Scientist: The target is a flavin reductase family protein from a Chloroflexota bacterium: MDFDDREFRNALGMFPSGVTVITTGTEPNFVGMTAQSFSSLSLDPPLVLVCVDKGASVLPLLKDTAAFSVNILPDTAMDTSNYFASSKRPPPPHQFDEHEHVLGETGQPRLASATMVFDCSIHSVLEGGDHEIIVGEVKAFEQQSDEEPILFYGGNYRKMGPPDPSMSW

The starting nanobody, numbered sequentially along its chain, is: QVQLVESGGALVQPGGSLRLSCAASGFTVSDYISRWYRQAPGKEREWVAGMSGDGSYTSYEDSVKGRFTISRDDARNTVYLQMNSLKPEDTAVYYCNVGFFIDYWGQGTQVTVSS

The two are predicted to dock like this:
């Protein structure tokens, strides 16, 4: 039974997510890619994952580098999200000229604008149809600000609403 | 109005070649990742090839690597799939897909490799 591809894509978009930028490479040749497919995976060993389109230009450098950082974006960073999603962003070594960063534990860019960063080595790479599942072992992490995250839901960027005390743990 | 139209599917003998075209209107294909999929009778649709929006990177499913080439003509806003050394196993409807967060599909073009 076939379902409509657009309806399926829209249905997937009903699960709200944060937005990340996955960064990788070797100085000065760093690349980044916006990704919503970030997930925690394991506490011991400490694993996360991201799903990367097999046509994404980041993929070969990511696999050759075998390390990456996950940069969780704040709600003030819509332009950063759009930049790293764009096929028109400058190639290395100029991709990060306008994006302040330092190198993390695995040698990969931590964006100054990110609220939370995970520095990873690649643990494994798994087949996922038209994507590859990149499993990262977390070597270090750091909270860089208390800013609220940007969200993606229903095909649009969203901001979090204020906390509701009646919905506390 | 956004549209993708595949063409170039035909009946060919094993060992033959075909070039499929995917002409886009209503958006610029080089802004997005381009992909080819295929669906053989009674099987699930499978990814075949992909190309980055800037054209710097291409990737292929193992069974077509070395035989198929994805390419693009930006002036014509058209994605291609060059298929060489065709085998009966390549018989399928071939679909073009272009996008990133939101993507679009063509209606497909039939390729038949007879034996």
């Amino acid at each position: 039974m076939d379902f409509d591809d657009r309806e399926f894509r829209n249905a997937l978009g009903m699960f709200p997510s944060g937005v990340t930028v996955i960064t990788t490479g070797t100085e000065p040749n760093f690349v980044g890619m916006t990704a919503q497919s970030f997930s925690s995976l394991s506490l011991d060993p400490p694993l996360v994952l991201v799903c990367v389109d097999k046509g994404a230009s980041v993929l070969p450098l990511l696999k050759d580098t075998a390390a990456f950082s996950v940069n969780i974006l704040p709600d003030t960073a819509m332009d950063t999200s759009n930049y790293f999603a764009s096929s028109k962003r400058p190639p290395p070594p100029h991709q990060f000229d306008e994006h302040e960063h330092v190198l993390g534990e695995t040698g990969q860019p931590r964006l100054a604008s990110a609220t939370m960063v995970f520095d990873c080595s690649i643990h494994s790479v798994l087949e996922g149809g038209d994507h590859e599942i990149i499993v990262g072992e977390v070597k270090a992490f750091e909270q860089q600000s208390d800013e609220e995250p940007i969200l993606f839901y229903g095909g649009n960027y969203r901001k979090m609403g204020p906390p509701d005390p009646s919905m506390s743990w | 109005q956004v549209q993708l139209v595949e063409s170039g599917g035909a009946l060919v003998q094993p060992g033959g070649s075909l070039r499929l075209s995917c002409a886009a209107s209503g958006f610029t294909v080089s802004d997005y990742i381009s992909r080819w999929y295929r669906q053989a009778p009674g099987k699930e649709r499978e990814w075949v090839a992909g190309m980055s929006g800037d054209g710097s990177y291409t990737s292929y499913e193992d069974s077509v690597k070395g035989r198929f080439t994805i390419s693009r003509d930006d002036a014509r806003n058209t994605v291609y799939l060059q298929m060489n050394s065709l085998k009966p196993e390549d018989t399928a409807v071939y679909y073009c897909n272009v996008g990133f967060f939101i993507d679009y599909w063509g209606q497909g073009t039939q390729v038949t490799v007879s034996s």

Colleague: All structures and binding outcomes here are computed predictions, not measurements.

Scientist: Would F100D in CDR3 be expected to raise or lower binding?

Colleague: Neither, most likely, so the baseline stays. The binder's Phe100 rests against target Ala85, whereas aspartate only grazes Arg9, Ala85 and Ser87. That aromatic contact appears dispensable.

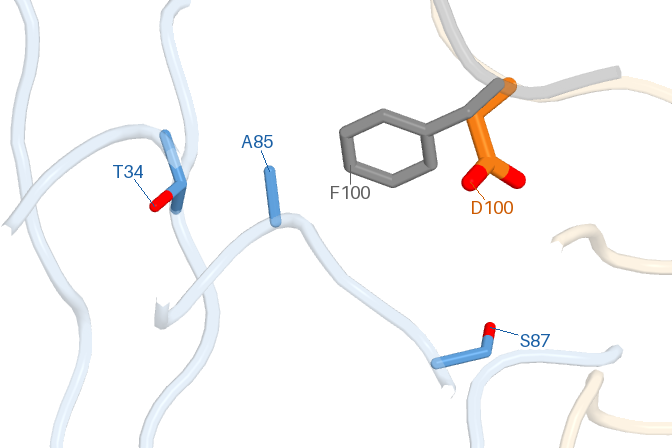
F100D near target Thr34, Ala85 and Ser87, with old side chains gray, new ones orange and target residues blue. Each close-up shows one of several predicted models, with close polar atoms joined by dashes; some don't hold up in repeat predictions, and the text doesn't count them.

Scientist: Do D31Y, G53L and D103G together make the predicted association less stable?

Colleague: Yes, it is predicted to be far less stable, with no reliable pose. In the baseline, CDR1's Asp31 pairs with target Lys88 and CDR3's Asp103 with target Arg9, while CDR2's Gly53 skims target Ser87. Removing both salt bridges is a plausible cause, though leucine might also crowd the interface.

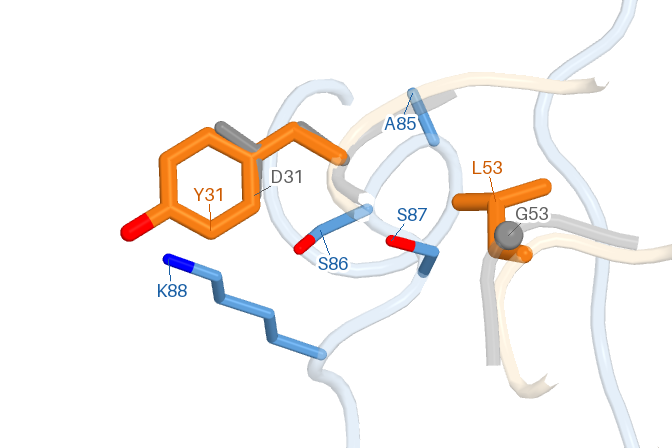
D31Y and G53L, overlaid on the baseline pose, with target Ala85, Ser86, Ser87 and Lys88.

Scientist: Up, down or flat after Y32G, Y57F and F100D?

Colleague: Up in the prediction, and all three enter the baseline. CDR2's residue 57 keeps target Gly55, Ser57 and Pro60 but trades Ala56 for Leu59, a nonpolar neighbour that may suit phenylalanine. Gly32, like the tyrosine before it, hardly reaches target Ser87, and Asp100 loosens the contact with Ala85. F100D alone is neutral, so the gain probably involves the other substitutions.

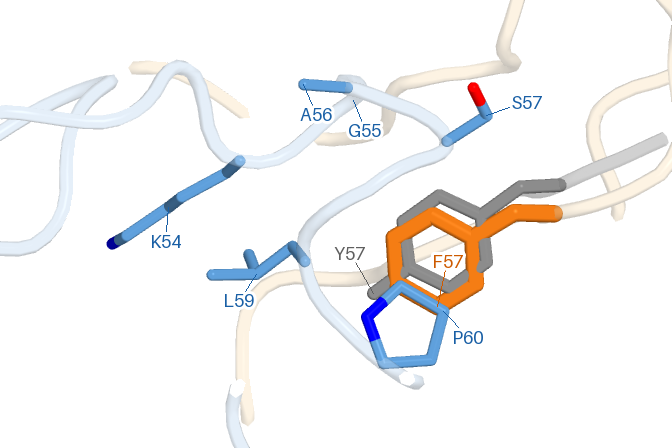
Y57F beside target Lys54, Gly55, Ala56, Ser57, Leu59 and Pro60.

Scientist: Is R35H with M51L expected to strengthen or weaken binding?

Colleague: Weaken it greatly, most likely; the mutant finds no dependable placement. CDR1's Arg35 forms a salt bridge with target Asp53, which a shorter, mostly neutral histidine would struggle to keep. CDR2's Met51 only brushes target Gly55, though its replacement could contribute too.

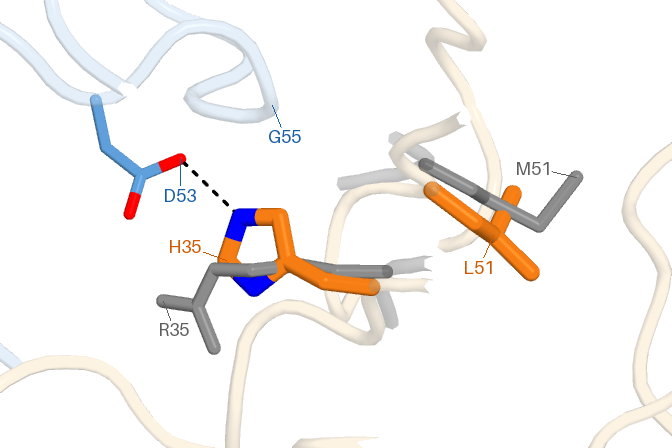
R35H and M51L with target Asp53 and Gly55.

Scientist: Does I33L destabilize the modelled complex?

Colleague: Yes, severely, in the prediction, leaving no convincing pose. CDR1's Ile33 nestles against target Asp53, Gly55 and Ala56. Leucine has the same size and similar hydrophobicity but branches farther from the backbone, so shape seems to matter here.

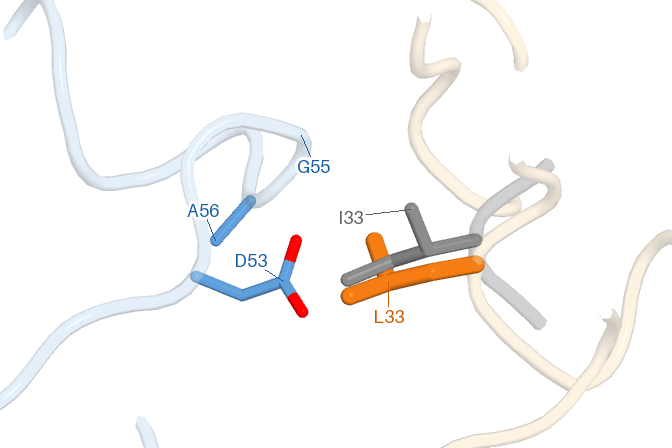
I33L with target Asp53, Gly55 and Ala56.

Scientist: Is predicted binding up, down or flat after T28E?

Colleague: Up, as modelled, and it is carried forward. CDR1's Thr28 has no steady contact, while glutamate just reaches target Lys88, perhaps drawn by its positive charge. The binder's Asp103 also gains a backbone hydrogen bond to target Arg6.

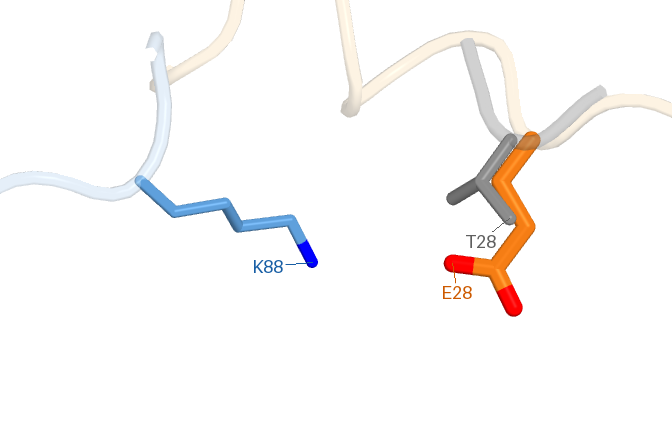
T28E near target Lys88.

Scientist: Would S30N with F101M be expected to raise or lower binding?

Colleague: Raise it, most likely, and both join the baseline. CDR1's residue 30 grazes target Ser87 and Lys88 before and after. CDR3's Phe101 lies against target Ala85 and has a backbone hydrogen bond to Arg9. Methionine loses that bond but contacts both Ala85 and Phe152, and Asp103's bond to target Arg6 disappears. A flexible nonpolar chain may fit this patch better, but neither substitution is isolated.

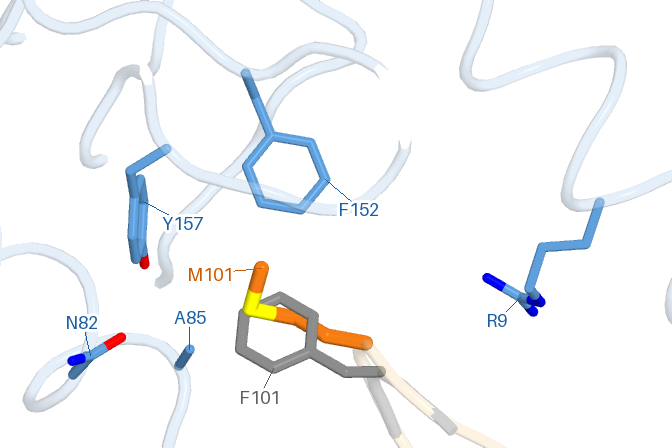
F101M among target Arg9, Asn82, Ala85, Phe152 and Tyr157.

Scientist: Do S52R and D100A make the computed association less stable?

Colleague: Yes, far less by prediction, and the pose becomes uncertain. CDR2's Ser52 sits against target Ser57 and makes a backbone-to-backbone hydrogen bond with Gly55, a close approach that arginine might obstruct. The binder's Asp100 now hydrogen-bonds to target Ser87, which alanine's side chain cannot do.

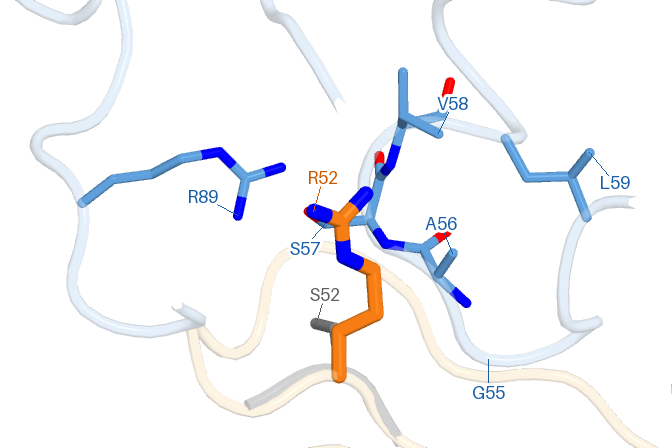
S52R, overlaid on the baseline pose, with target Gly55, Ala56, Ser57, Val58, Leu59 and Arg89.

Scientist: Up, down or flat for I33Y?

Colleague: Sharply down in the prediction, with no settled binding mode. A large ring probably cannot reproduce isoleucine's compact fit against target Asp53, Gly55 and Ala56.

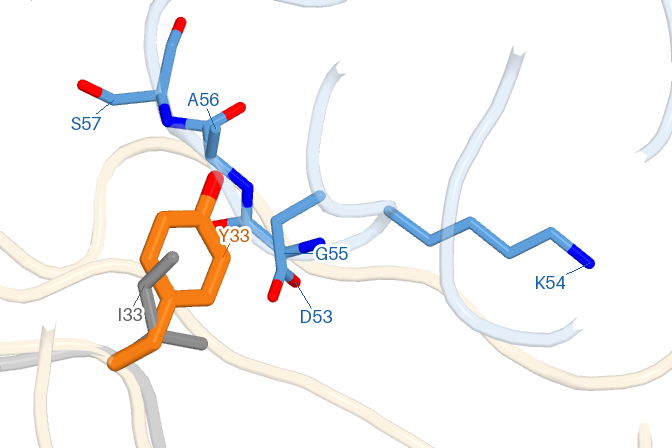
I33Y, overlaid on the baseline pose, with target Asp53, Lys54, Gly55, Ala56 and Ser57.

Scientist: What would D31Q with D54T be expected to do to binding?

Colleague: Lower it greatly, by prediction; no trustworthy pose emerges. Glutamine can hydrogen-bond but lacks the charge for Asp31's salt bridge with target Lys88. CDR2's Asp54 only skims target Ser57 and Ser87, so I suspect position 31, although both substitutions remove negative charge.

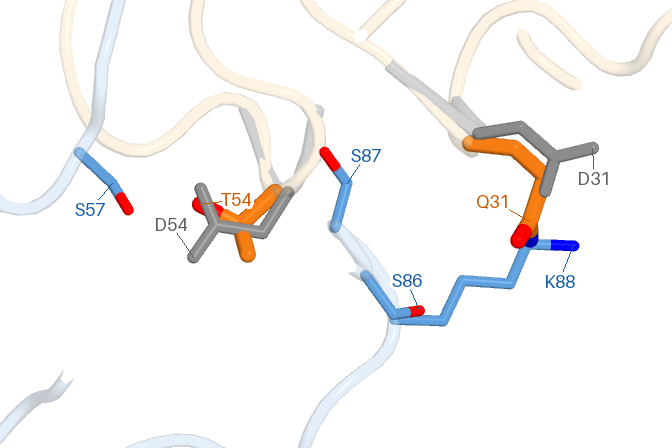
D31Q and D54T, overlaid on the baseline pose, with target Ser57, Ser86, Ser87 and Lys88.

Scientist: Do N30D, G32F and F57Y destabilize the modelled association?

Colleague: Yes, the predicted loss is large. Binder positions 30 and 32 keep their marginal contacts, while Tyr57 gives up target Leu59 and picks up Ala56 and Ser57. Asp31 gains a backbone hydrogen bond to target Ser87, but Glu28 loses the salt bridge it has by now formed with Lys88. These shifts may contribute, but don't fully explain the drop.

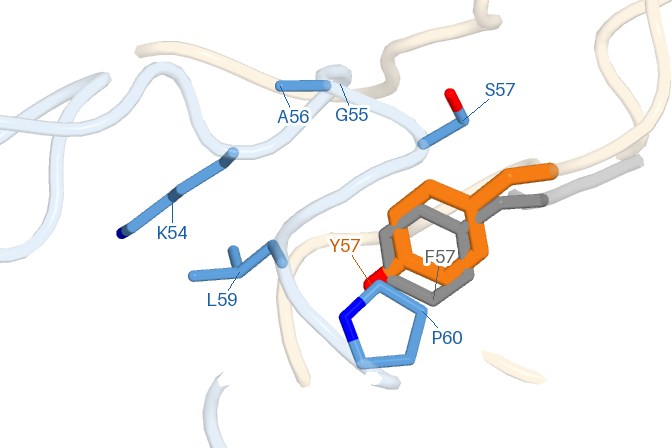
F57Y beside target Lys54, Gly55, Ala56, Ser57, Leu59 and Pro60.

Scientist: Up, down or flat after R35K, S52T and G53R?

Colleague: Far down, as computed, with no credible placement. Lysine keeps the charge but may miss Arg35's geometry with target Asp53. Threonine adds a methyl where Ser52 approaches target Gly55, and arginine adds bulk where Gly53 passes target Ser87. Any of them could be responsible.

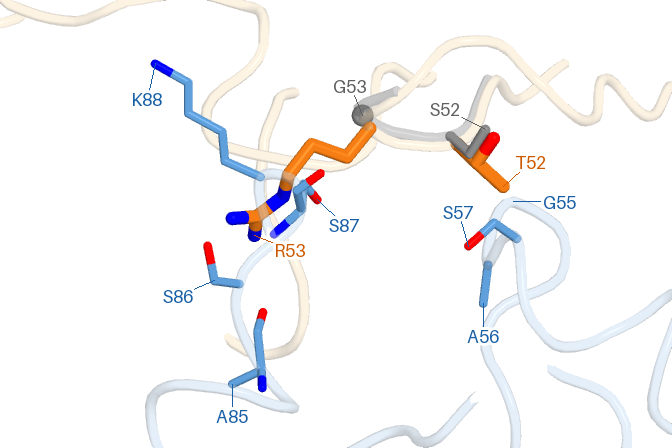
G53R and S52T, overlaid on the baseline pose, with target Gly55, Ala56, Ser57, Ala85, Ser86, Ser87 and Lys88.

Scientist: Is F57W with M101Y predicted to raise or lower binding?

Colleague: Lower it a great deal, most likely. Trp57 gains a hydrogen bond to the backbone of target Lys54 and contacts Gly55, Ser57 and Pro60, but loses Leu59. Tyr101 abandons target Ala85 and Phe152, merely brushing Arg9. The new bond apparently cannot repay the lost nonpolar contacts.

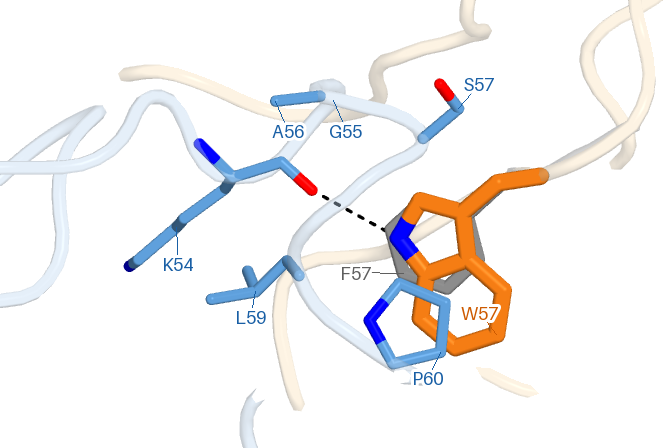
F57W beside target Lys54, Gly55, Ala56, Ser57, Leu59 and Pro60.

Scientist: Is the modelled complex less stable with N30W, M51I and F57L?

Colleague: Yes, much less in the prediction, and its pose is unresolved. Leucine may not cover target Gly55, Leu59 and Pro60 as Phe57's ring does. The binder's Asn30 and Met51 make only glancing contacts, but added bulk or branching could disturb their loops.

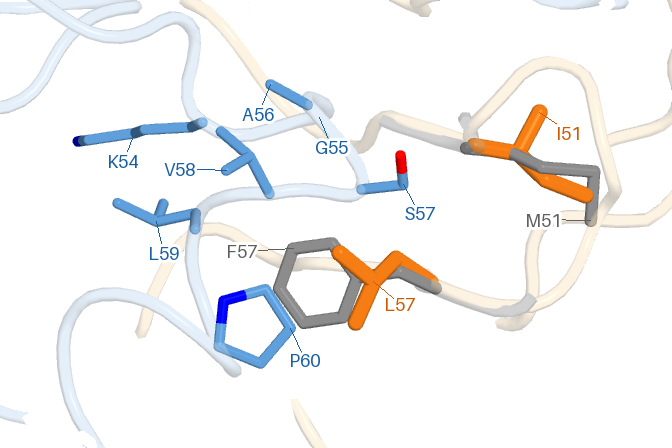
F57L and M51I, overlaid on the baseline pose, with target Lys54, Gly55, Ala56, Ser57, Val58, Leu59 and Pro60.

Scientist: And I33K: up, down or flat?

Colleague: Steeply down, by prediction, without a reliable pose. Lysine might seem a natural partner for target Asp53, but the binder's Arg35 already fills that role. As with leucine and tyrosine, losing isoleucine's fit is the likely problem.

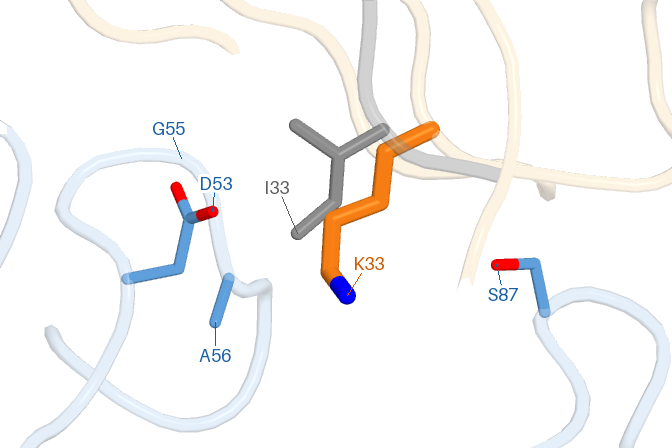
I33K with target Asp53, Gly55, Ala56 and Ser87.

Scientist: Are N30L, D31L and D103N expected to strengthen or weaken binding?

Colleague: Weaken it greatly, most likely, with no clear placement. Asn30 contributes little direct contact, but the other substitutions remove the salt bridges to target Lys88 and Arg9. Asparagine keeps aspartate's shape without its charge.

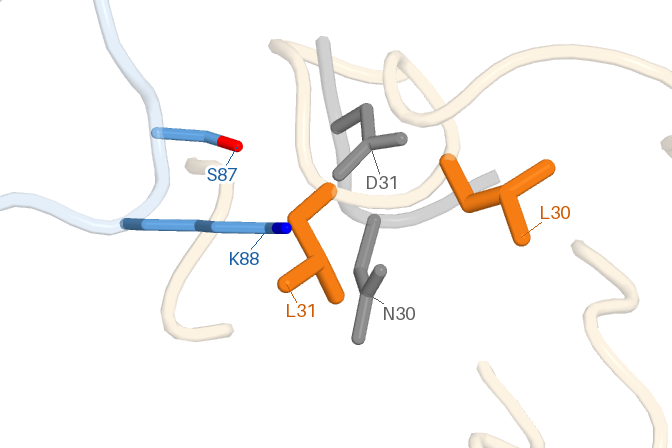
D31L and N30L with target Ser87 and Lys88.

Scientist: Which design comes out best overall?

Colleague: The one carrying T28E, S30N, Y32G, Y57F, F100D and F101M, predicted to bind far better than the start, with a confidently modelled interface: QVQLVESGGALVQPGGSLRLSCAASGFEVNDGISRWYRQAPGKEREWVAGMSGDGSFTSYEDSVKGRFTISRDDARNTVYLQMNSLKPEDTAVYYCNVGDMIDYWGQGTQVTVSS

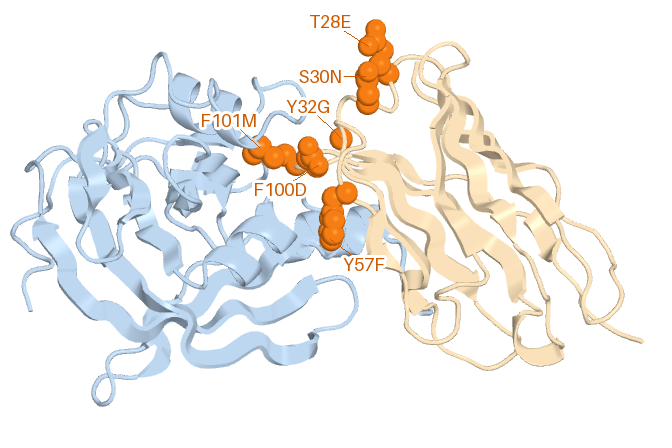
The final complex, target pale blue and binder pale orange, with side chains that differ from the start as orange spheres.

Scientist: What does this target want from a binder?

Colleague: The predictions favor complementary charges: acidic Glu28 and Asp31 for target Lys88, Asp103 for target Arg9, and basic Arg35 for target Asp53. They favor a close fit along target residues 53 to 60, with Ile33, a small Ser52 and the nonpolar ring of Phe57, plus Ser59 bonding to target Lys54's backbone. In CDR3, Met101 covers target Ala85 and Phe152, while Asp100 bonds to Ser87.

The framework contributes too, though no mutant probes it: Tyr37 and Trp47 meet target Asp130, Arg45 and Trp105 meet Asp5, and Glu44 bonds to Met1's backbone.

The predictions argue against replacing Ile33, even with leucine. On weaker evidence, from combined substitutions, they also disfavor breaking the salt bridges, enlarging binder positions 52 and 53, or trading away the nonpolar contacts at 57 and 101.